User: The target is a bacterial lipoprotein: MNRWLKPLAAVAMSAGLLTACATPNASVEIQGEVWFKERIALPPQAVLSVQIQDVSKMDAPAVVLAAFERDDVTTPAPFGFVIPRDQFEAGHTYSVGAKITLDGKLMFINTQSYPIDLGDSAPISVLVQRVGG
The starting binder is a nanobody: QVQLVESGGGLVQAGGSLRLSCAASGFTFDDTDMHWYRQAPGKEREWVAAILFLADRTHYADSVKGRFTISRDNAKNTVYLQMNSLKPEDTAVYYCNVRSVSGSGKGGSYWGQGTQVTVSS

Structure prediction before any mutation:
């Protein structure tokens, strides 16, 4: 259950019948990899969390649009999201956030902003840095 | 300062091949992901291919998969785009790109001047 983020149900494409319900450009694909500079192996129970965040309100916590979690992490750790375009609001700012926890304790987190350009499908390389270091 | 210089564009018949080069300077090349974008006349710039610094992992837009190959030579600080089975639809200015790691925002990255590729039918 917890090895892969359950992408949004909007990817339920078993046949072409869904074309009657959607227009072209119905989904945004966001992909990339998470990495860290340290040359270490993570314990198998370490958890990588990658989130698509609405960061439009500078003085409020980010709102999570989608999340992906896995254990048994090796780097580079790939991630991918397919999100219906109508879940993105005009004028809002979105970013990729990533963290690695061990037994619930934060070990790594991105300290740089990784904004999402909805018109740009290039993969995003997300650096996470060790907390305290 | 960051500099990216593309070369290798030209006129080629449909079905032909070209190899683009991008010479990079002014940053630590070995620690960066490199990208190719293209812009056809009257259209928005679109992403074409990426080579990520870890293990030279490559990614391609669907429109070029199986025809284009991105590669890099870290000793020469150069990224390449081998374009095979070219189609008139591949006609565009091709740009090399490196993203800023400072978190400066979308499209706040460095671009070359571009090299023109024209594919005649």
């Amino acid at each position: 259950m917890n090895r892969w983020l359950k992408p949004l149900a909007a990817v339920a494409m078993s046949a072409g019948l869904l074309t009657a319900c959607a227009t072209p450009n119905a989904s945004v694909e966001i992909q990339g990899e998470v990495w860290f500079k340290e040359r270490i192996a993570l314990p198998p129970q370490a958890v990588l969390s990658v989130q698509i965040q609405d960061v439009s309100k500078m003085d409020a916590p980010a709102v999570v649009l989608a999340a992906f979690e896995r254990d048994d992490v090796t780097t580079p750790a790939p991630f991918g999201f397919v999100i219906p375009r109508d879940q993105f609001e005009a004028g809002h700012t979105y970013s990729v956030g990533a963290k690695i926890t061990l037994d619930g304790k934060l070990m790594f987190i991105n300290t740089q902003s990784y904004p999402i350009d909805l018109g740009d499908s290039a993969p995003i390389s997300v650096l996470v840095q060790r907390v305290g270091g | 300062q960051v500099q990216l210089v593309e070369s290798g564009g030209g006129l080629v018949q449909a079905g032909g091949s070209l190899r683009l080069s991008c010479a990079a300077s002014g940053f630590t090349f070995d620690d960066t992901d490199m990208h190719w974008y293209r812009q056809a006349p009257g259209k928005e710039r679109e992403w074409v291919a990426a080579i990520l610094f870890l293990a030279d992992r490559t990614h391609y837009a669907d429109s070029v998969k199986g025809r284009f190959t991105i590669s890099r030579d870290n000793a020469k600080n150069t990224v390449y785009l081998q374009m095979n089975s070219l189609k008139p639809e591949d006609t565009a200015v091709y740009y090399c790109n490196v993203r800023s790691v400072s978190g400066s925002g979308k499209g706040g990255s460095y671009w070359g001047q571009g090299t023109q590729v024209t594919v005649s039918s």
Where is the site?

Model: It spans target strand residues Glu29, Gln31, Glu33, Trp35, Ile124 and Ser125, and loop residues Pro76, Gln112 and Asp120 through Pro123. Numbering is sequential along each chain, not by antibody convention. All structures and binding changes here are computed, not measured in a laboratory.

User: Does Arg99Met, in the binder's CDR3, retain, exceed or fall short of the starting design's binding?

Model: The start has no reliable pose to show what Arg99 touches. The candidate is predicted to fall short. It cannot be placed confidently either, so contacts offer no explanation. The start remains the parent sequence, the best design so far.

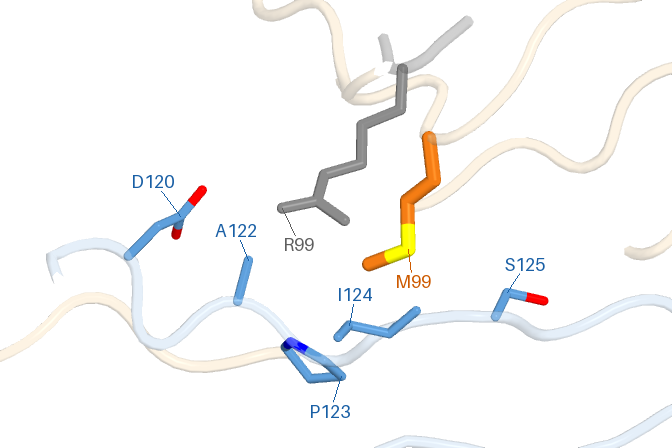
Arg99Met is shown near target Asp120, Pro123 and Ile124, with the old side chain gray, the new one orange and target residues blue. Only one of the repeated predictions is pictured each time, with dashes for its possible hydrogen bonds; a bond that most other predictions lack is treated as absent in the text.

User: With Arg57Thr in CDR2, does the binder become less sticky?

Model: Arg57's contacts are equally uncertain. No, it is predicted to become stickier, and this becomes the parent sequence. Thr57 grazes target Glu33 and Pro76, where a short polar side chain may fit better than a long one.

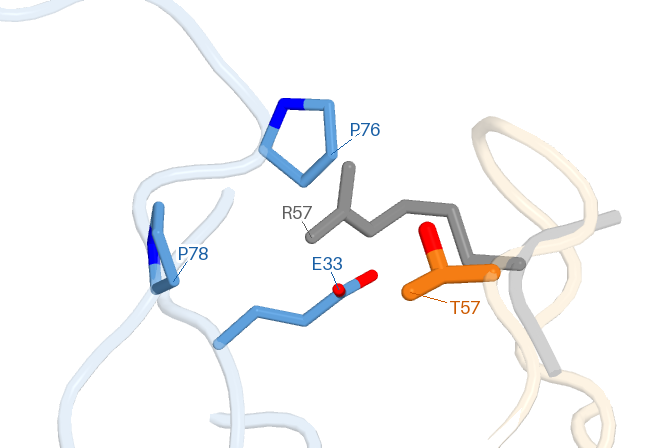
Arg57Thr is shown with target Glu33, Pro76 and Pro78.

User: Does Val101Thr weaken the interaction? This CDR3 valine has no steady target contact.

Model: No, the modelled interaction tightens greatly, and the substitution is kept. Thr101 brushes target Trp35 and Ser125, while binder His59 gains a hydrogen bond to target Gln31. Threonine resembles valine in shape, so its hydroxyl probably suits this edge of the interface better than a methyl.

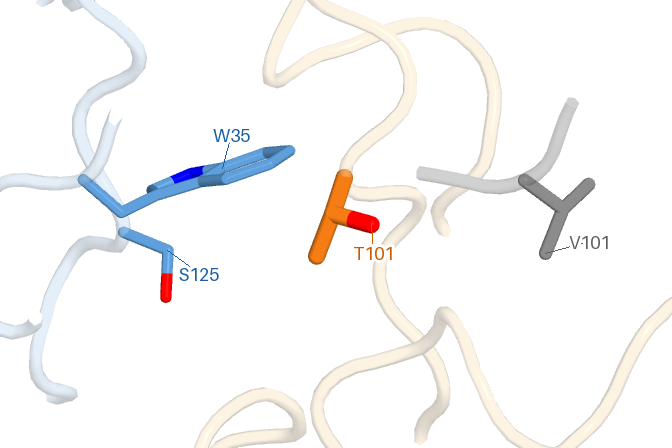
Val101Thr is shown with target Trp35 and Ser125, the old binder laid onto the new pose.

User: Gly103 in CDR3 lightly touches target Gln112, Tyr114 and Leu127. Is Gly103Val likely to strengthen binding?

Model: No, predicted binding weakens, so glycine stays. Val103 finds no lasting contact, and binder Leu54 loses its packing against target Trp35. The loop may need glycine's small size or flexibility.

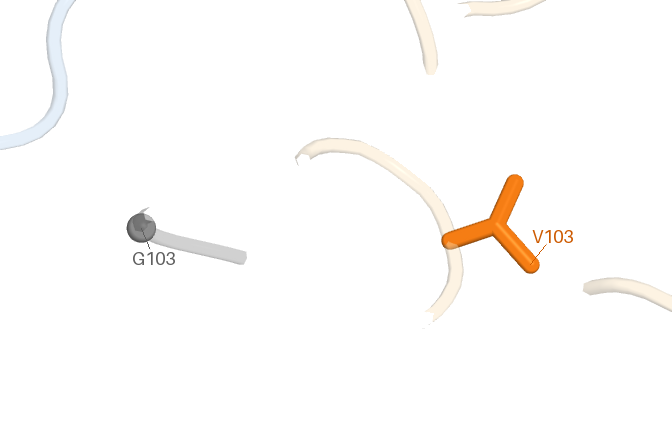
Gly103Val is shown with the old binder laid onto the new pose.

User: Binder Thr57 now hydrogen-bonds to target Glu33. Should Thr57Val bind worse than the parent sequence?

Model: Yes, it is expected to bind far worse, and is dropped. The binder no longer has a reliable pose. Valine keeps the shape but lacks the hydroxyl, suggesting that the hydrogen bond matters.

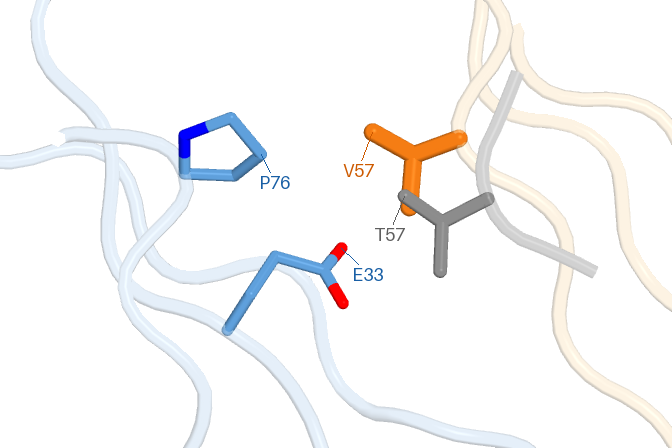
Thr57Val is shown with target Glu33 and Pro76.

User: Suppose Leu54Val is introduced in CDR2, where leucine rests against target Trp35 and Pro76. What happens?

Model: Predicted binding improves, giving a new parent sequence. Val54 keeps both partners, so the contacts alone don't explain the gain. A more compact hydrophobic group may sit more comfortably against the two rings.

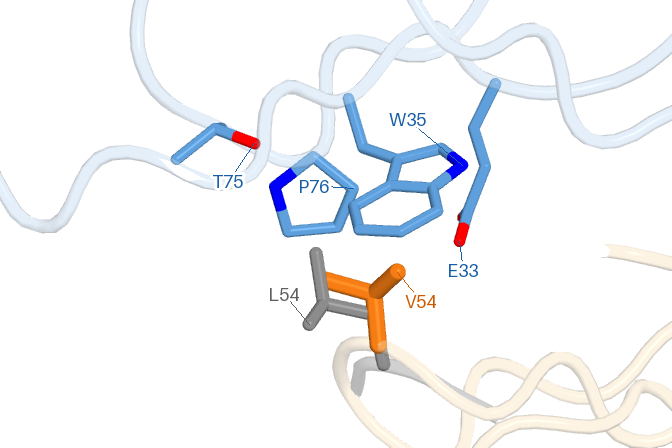
Leu54Val is shown with target Glu33, Trp35, Thr75 and Pro76.

User: Do Leu52Met, His59Glu and Gly103Asn together retain, exceed or fall short of the parent sequence's binding?

Model: In CDR2, Leu52 lies against target Glu33 and Pro123, while His59 meets that proline and hydrogen-bonds to target Gln31. Binder Gly103 skims target Gln112. The candidate is predicted to fall far short and is discarded, with no dependable pose. Glu59 might be repelled by target Glu33, but no single substitution can be blamed.

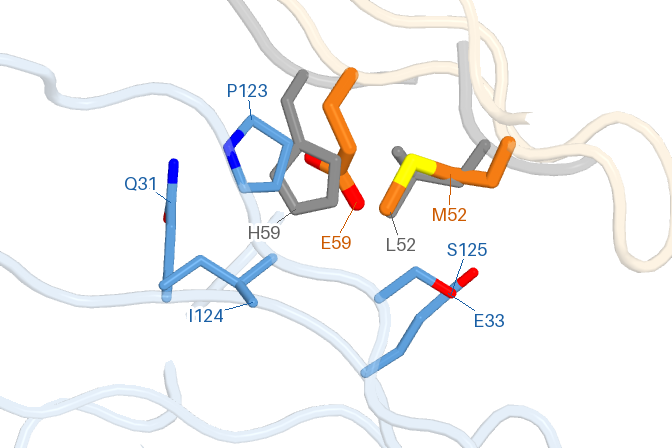
Leu52Met and His59Glu are shown with target Gln31, Glu33 and Pro123.

User: Does Leu52Phe alone, replacing that same leucine beside target Glu33 and Pro123, make the binder less sticky?

Model: No, it is predicted to be about equally sticky, so the parent sequence stands. Phe52 keeps both contacts and adds target Ile124 and Ser125. Binder Thr57 and His59 settle against target Glu33, and the histidine's hydrogen bond moves there from target Gln31. However, binder Asp33 loses its hydrogen bond to target Ser125, and binder His35 leaves target Pro123. Gains and losses appear to cancel.

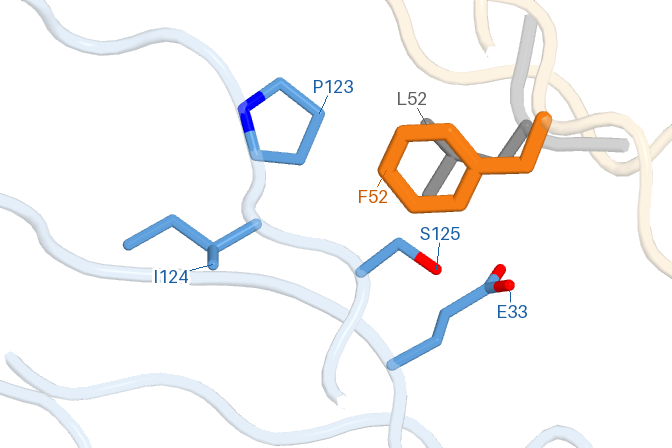
Leu52Phe is shown with target Glu33, Pro123, Ile124 and Ser125.

User: Ser102 in CDR3 just reaches target Gln112. Does Ser102Tyr weaken the interaction?

Model: No, the computed interaction is essentially unaffected, and serine stays. Tyr102 leans on target Lys37, a contact that seems to bring no net benefit.

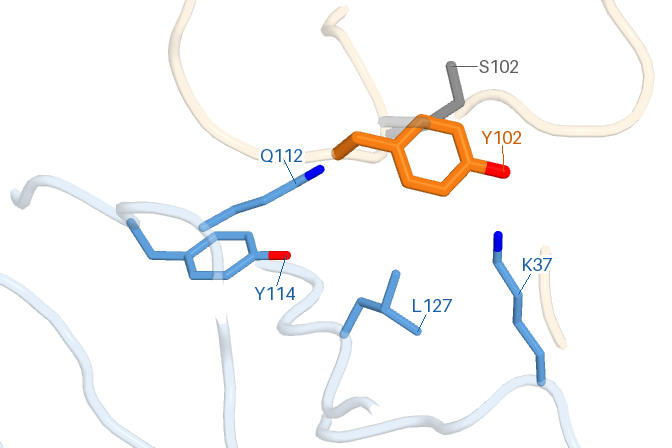
Ser102Tyr is shown with target Lys37, Gln112, Tyr114 and Leu127.

User: Binder Val54 sits against target Trp35 and Pro76. Is Val54Ser likely to strengthen binding?

Model: No, predicted binding weakens sharply, so valine stays. Ser54 still meets Trp35 but loses Pro76. Binder Thr57 gains packing against target Glu33, while binder His59 loses its bond to target Gln31. A small polar group probably covers the two rings poorly.

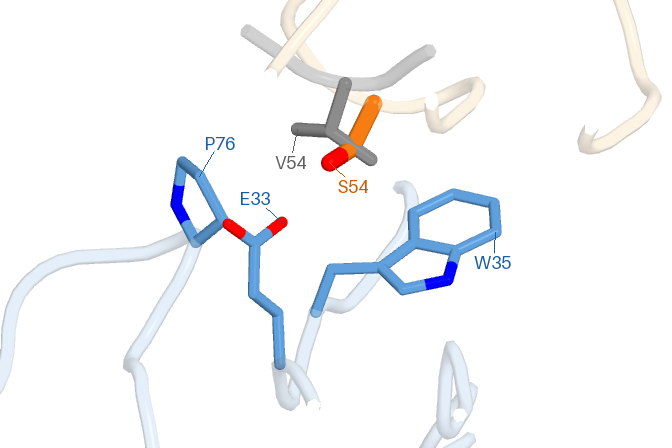
Val54Ser is shown with target Glu33, Trp35 and Pro76.

User: Asp33 in CDR1 hydrogen-bonds to target Ser125. Should Asp33Ser bind worse than the parent sequence?

Model: Yes, far worse by prediction, and it is not kept. Ser33 holds no steady contact, binder His35 and Leu52 lose their packing with target Pro123, and binder Ala55 loses its packing with target Pro76. Serine may be too short to reach Ser125 and support the neighboring contacts.

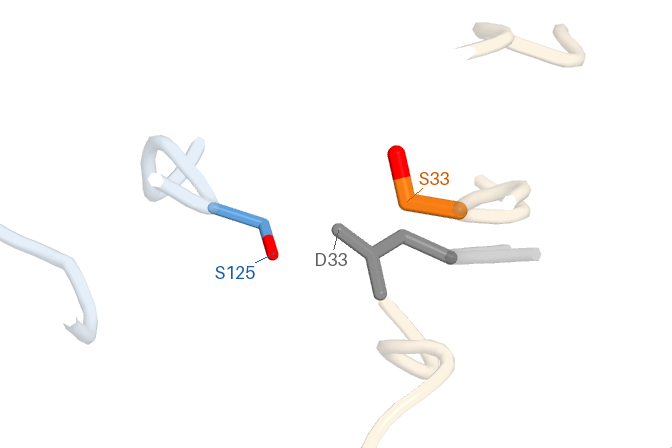
Asp33Ser is shown with target Ser125.

User: Suppose Ala50Asn, Arg99Trp and Gly103Asn enter the binder together. What happens?

Model: In the parent sequence, Ala50 in CDR2 rests on target Pro123, Arg99 forms a salt bridge with target Asp120, and Gly103 grazes target Gln112. Modelled binding weakens greatly, and the candidate is dropped. No trustworthy pose remains. Losing the salt bridge or crowding the proline could contribute, but the effects cannot be separated.

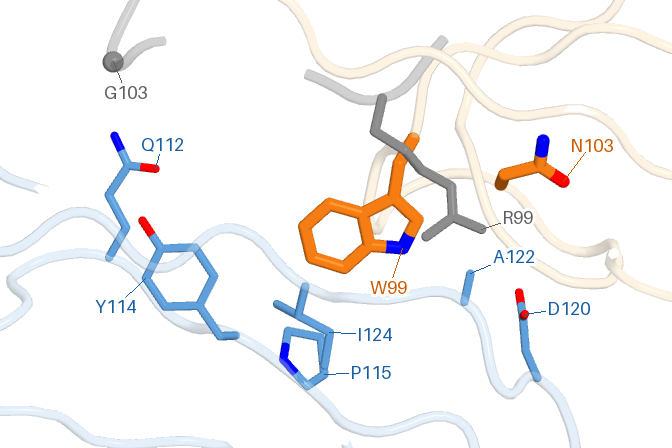
Arg99Trp and Gly103Asn are shown with target Gln112, Tyr114 and Asp120, the candidate laid onto the parent sequence's pose.

User: Phe53 in CDR2 packs against target Trp35. Does Phe53Leu retain, exceed or fall short of the parent sequence's binding?

Model: It is predicted to fall short, so phenylalanine stays. Leu53 still contacts Trp35, binder Thr57 gains packing with target Glu33, and binder His59 switches its hydrogen bond from target Gln31 to Glu33. An aromatic ring probably matches the broad tryptophan surface better.

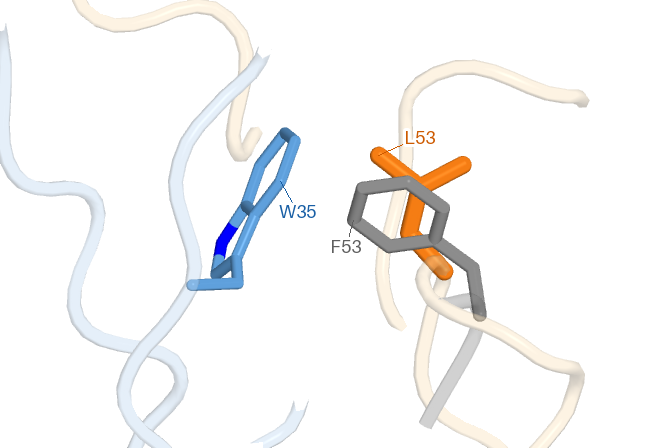
Phe53Leu is shown with target Trp35.

User: Binder Thr101 brushes target Trp35. With Thr101Ile, does the binder become less sticky?

Model: Yes, it is expected to be less sticky, and threonine stays. Ile101 makes no stable contact. As with valine earlier, a purely hydrophobic side chain seems less suitable here.

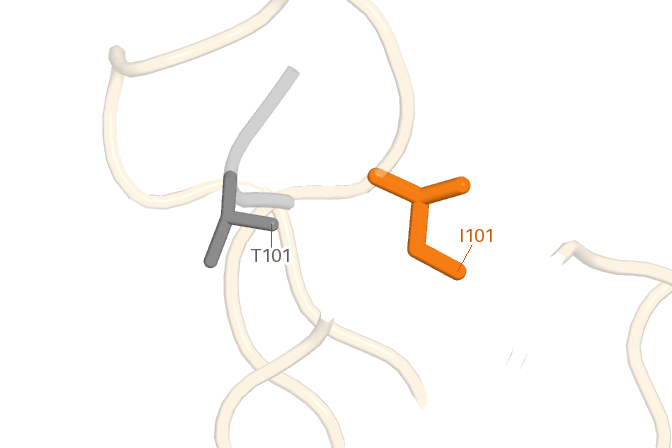
Thr101Ile is shown with the old binder laid onto the new pose.

User: Does combining Asp33Asn, Leu52Phe and Asp56Asn weaken the interaction?

Model: Beforehand, binder Asp33 hydrogen-bonds to target Ser125, binder Leu52 lies against target Glu33 and Pro123, and Asp56 in CDR2 has no steady contact. No, the predicted interaction tightens, and all three are kept.

Asn33 only grazes Ser125, Asn56 still has no steady partner, and Phe52 adds target Ile124 and Ser125. Binder Thr57 and His59 again close against target Glu33, the histidine bonding to it instead of target Gln31, and binder His35 leaves target Pro123. Since Leu52Phe alone is neutral, the gain seems to need one or both asparagines, perhaps because they remove negative charge facing an acidic site.

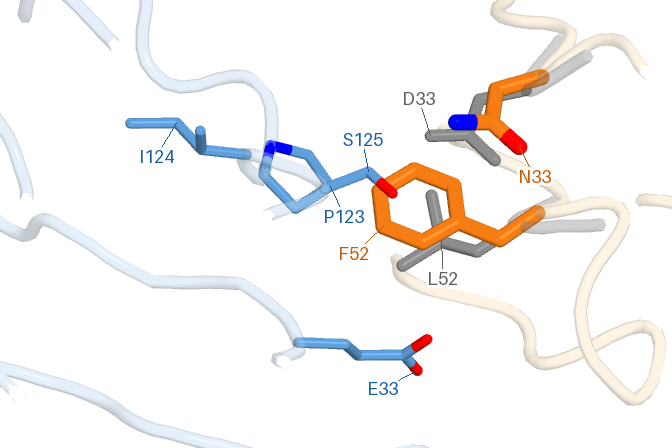
Leu52Phe and Asp33Asn are shown with target Glu33, Pro123, Ile124 and Ser125.

User: Which design is best overall?

Model: That candidate, with this sequence: QVQLVESGGGLVQAGGSLRLSCAASGFTFDDTNMHWYRQAPGKEREWVAAIFFVANTTHYADSVKGRFTISRDNAKNTVYLQMNSLKPEDTAVYYCNVRSTSGSGKGGSYWGQGTQVTVSS

It carries Asp33Asn, Leu52Phe, Leu54Val, Asp56Asn, Arg57Thr and Val101Thr. Its interface is confidently modelled, and it is predicted to bind far better than the start.

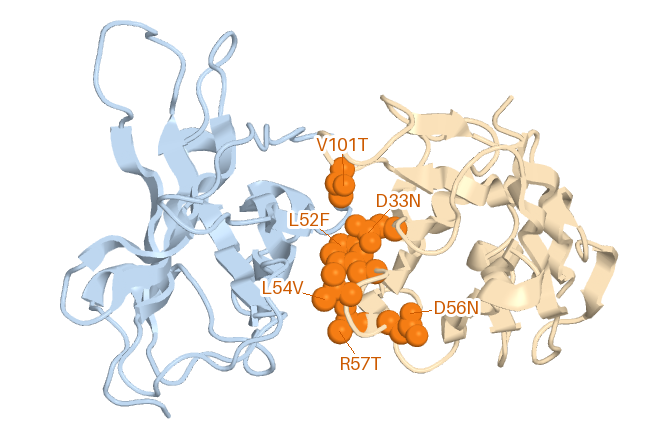
The whole final complex is shown with the target pale blue, the binder pale orange and side chains that differ from the start as orange spheres.

User: What does this target want from a binder?

Model: The predictions favor an interface carried largely by CDR2, covering two hydrophobic patches. Target Trp35 and Pro76 take the binder's aromatic Phe53, compact nonpolar Val54 and small Ala55. Target Pro123 is covered by binder Trp47, Ala50, Phe52 and His59.

Polar contacts surround these patches. Binder Thr57 and His59 hydrogen-bond to target Glu33. Target Asp120 takes a hydrogen bond from framework Tyr37 and a salt bridge from binder Arg99, and the backbone of binder Ser102 bonds to target Gln112. The predictions also favor threonine at binder position 101 and, at 33, a polar side chain long enough to reach target Ser125. Less negative charge may help, though that evidence comes only from combined substitutions.

On the binder, they argue against losing the hydroxyl at 57 or 101, shrinking 33 or 54 to serine, removing the ring at 53, and replacing Arg99 or Gly103.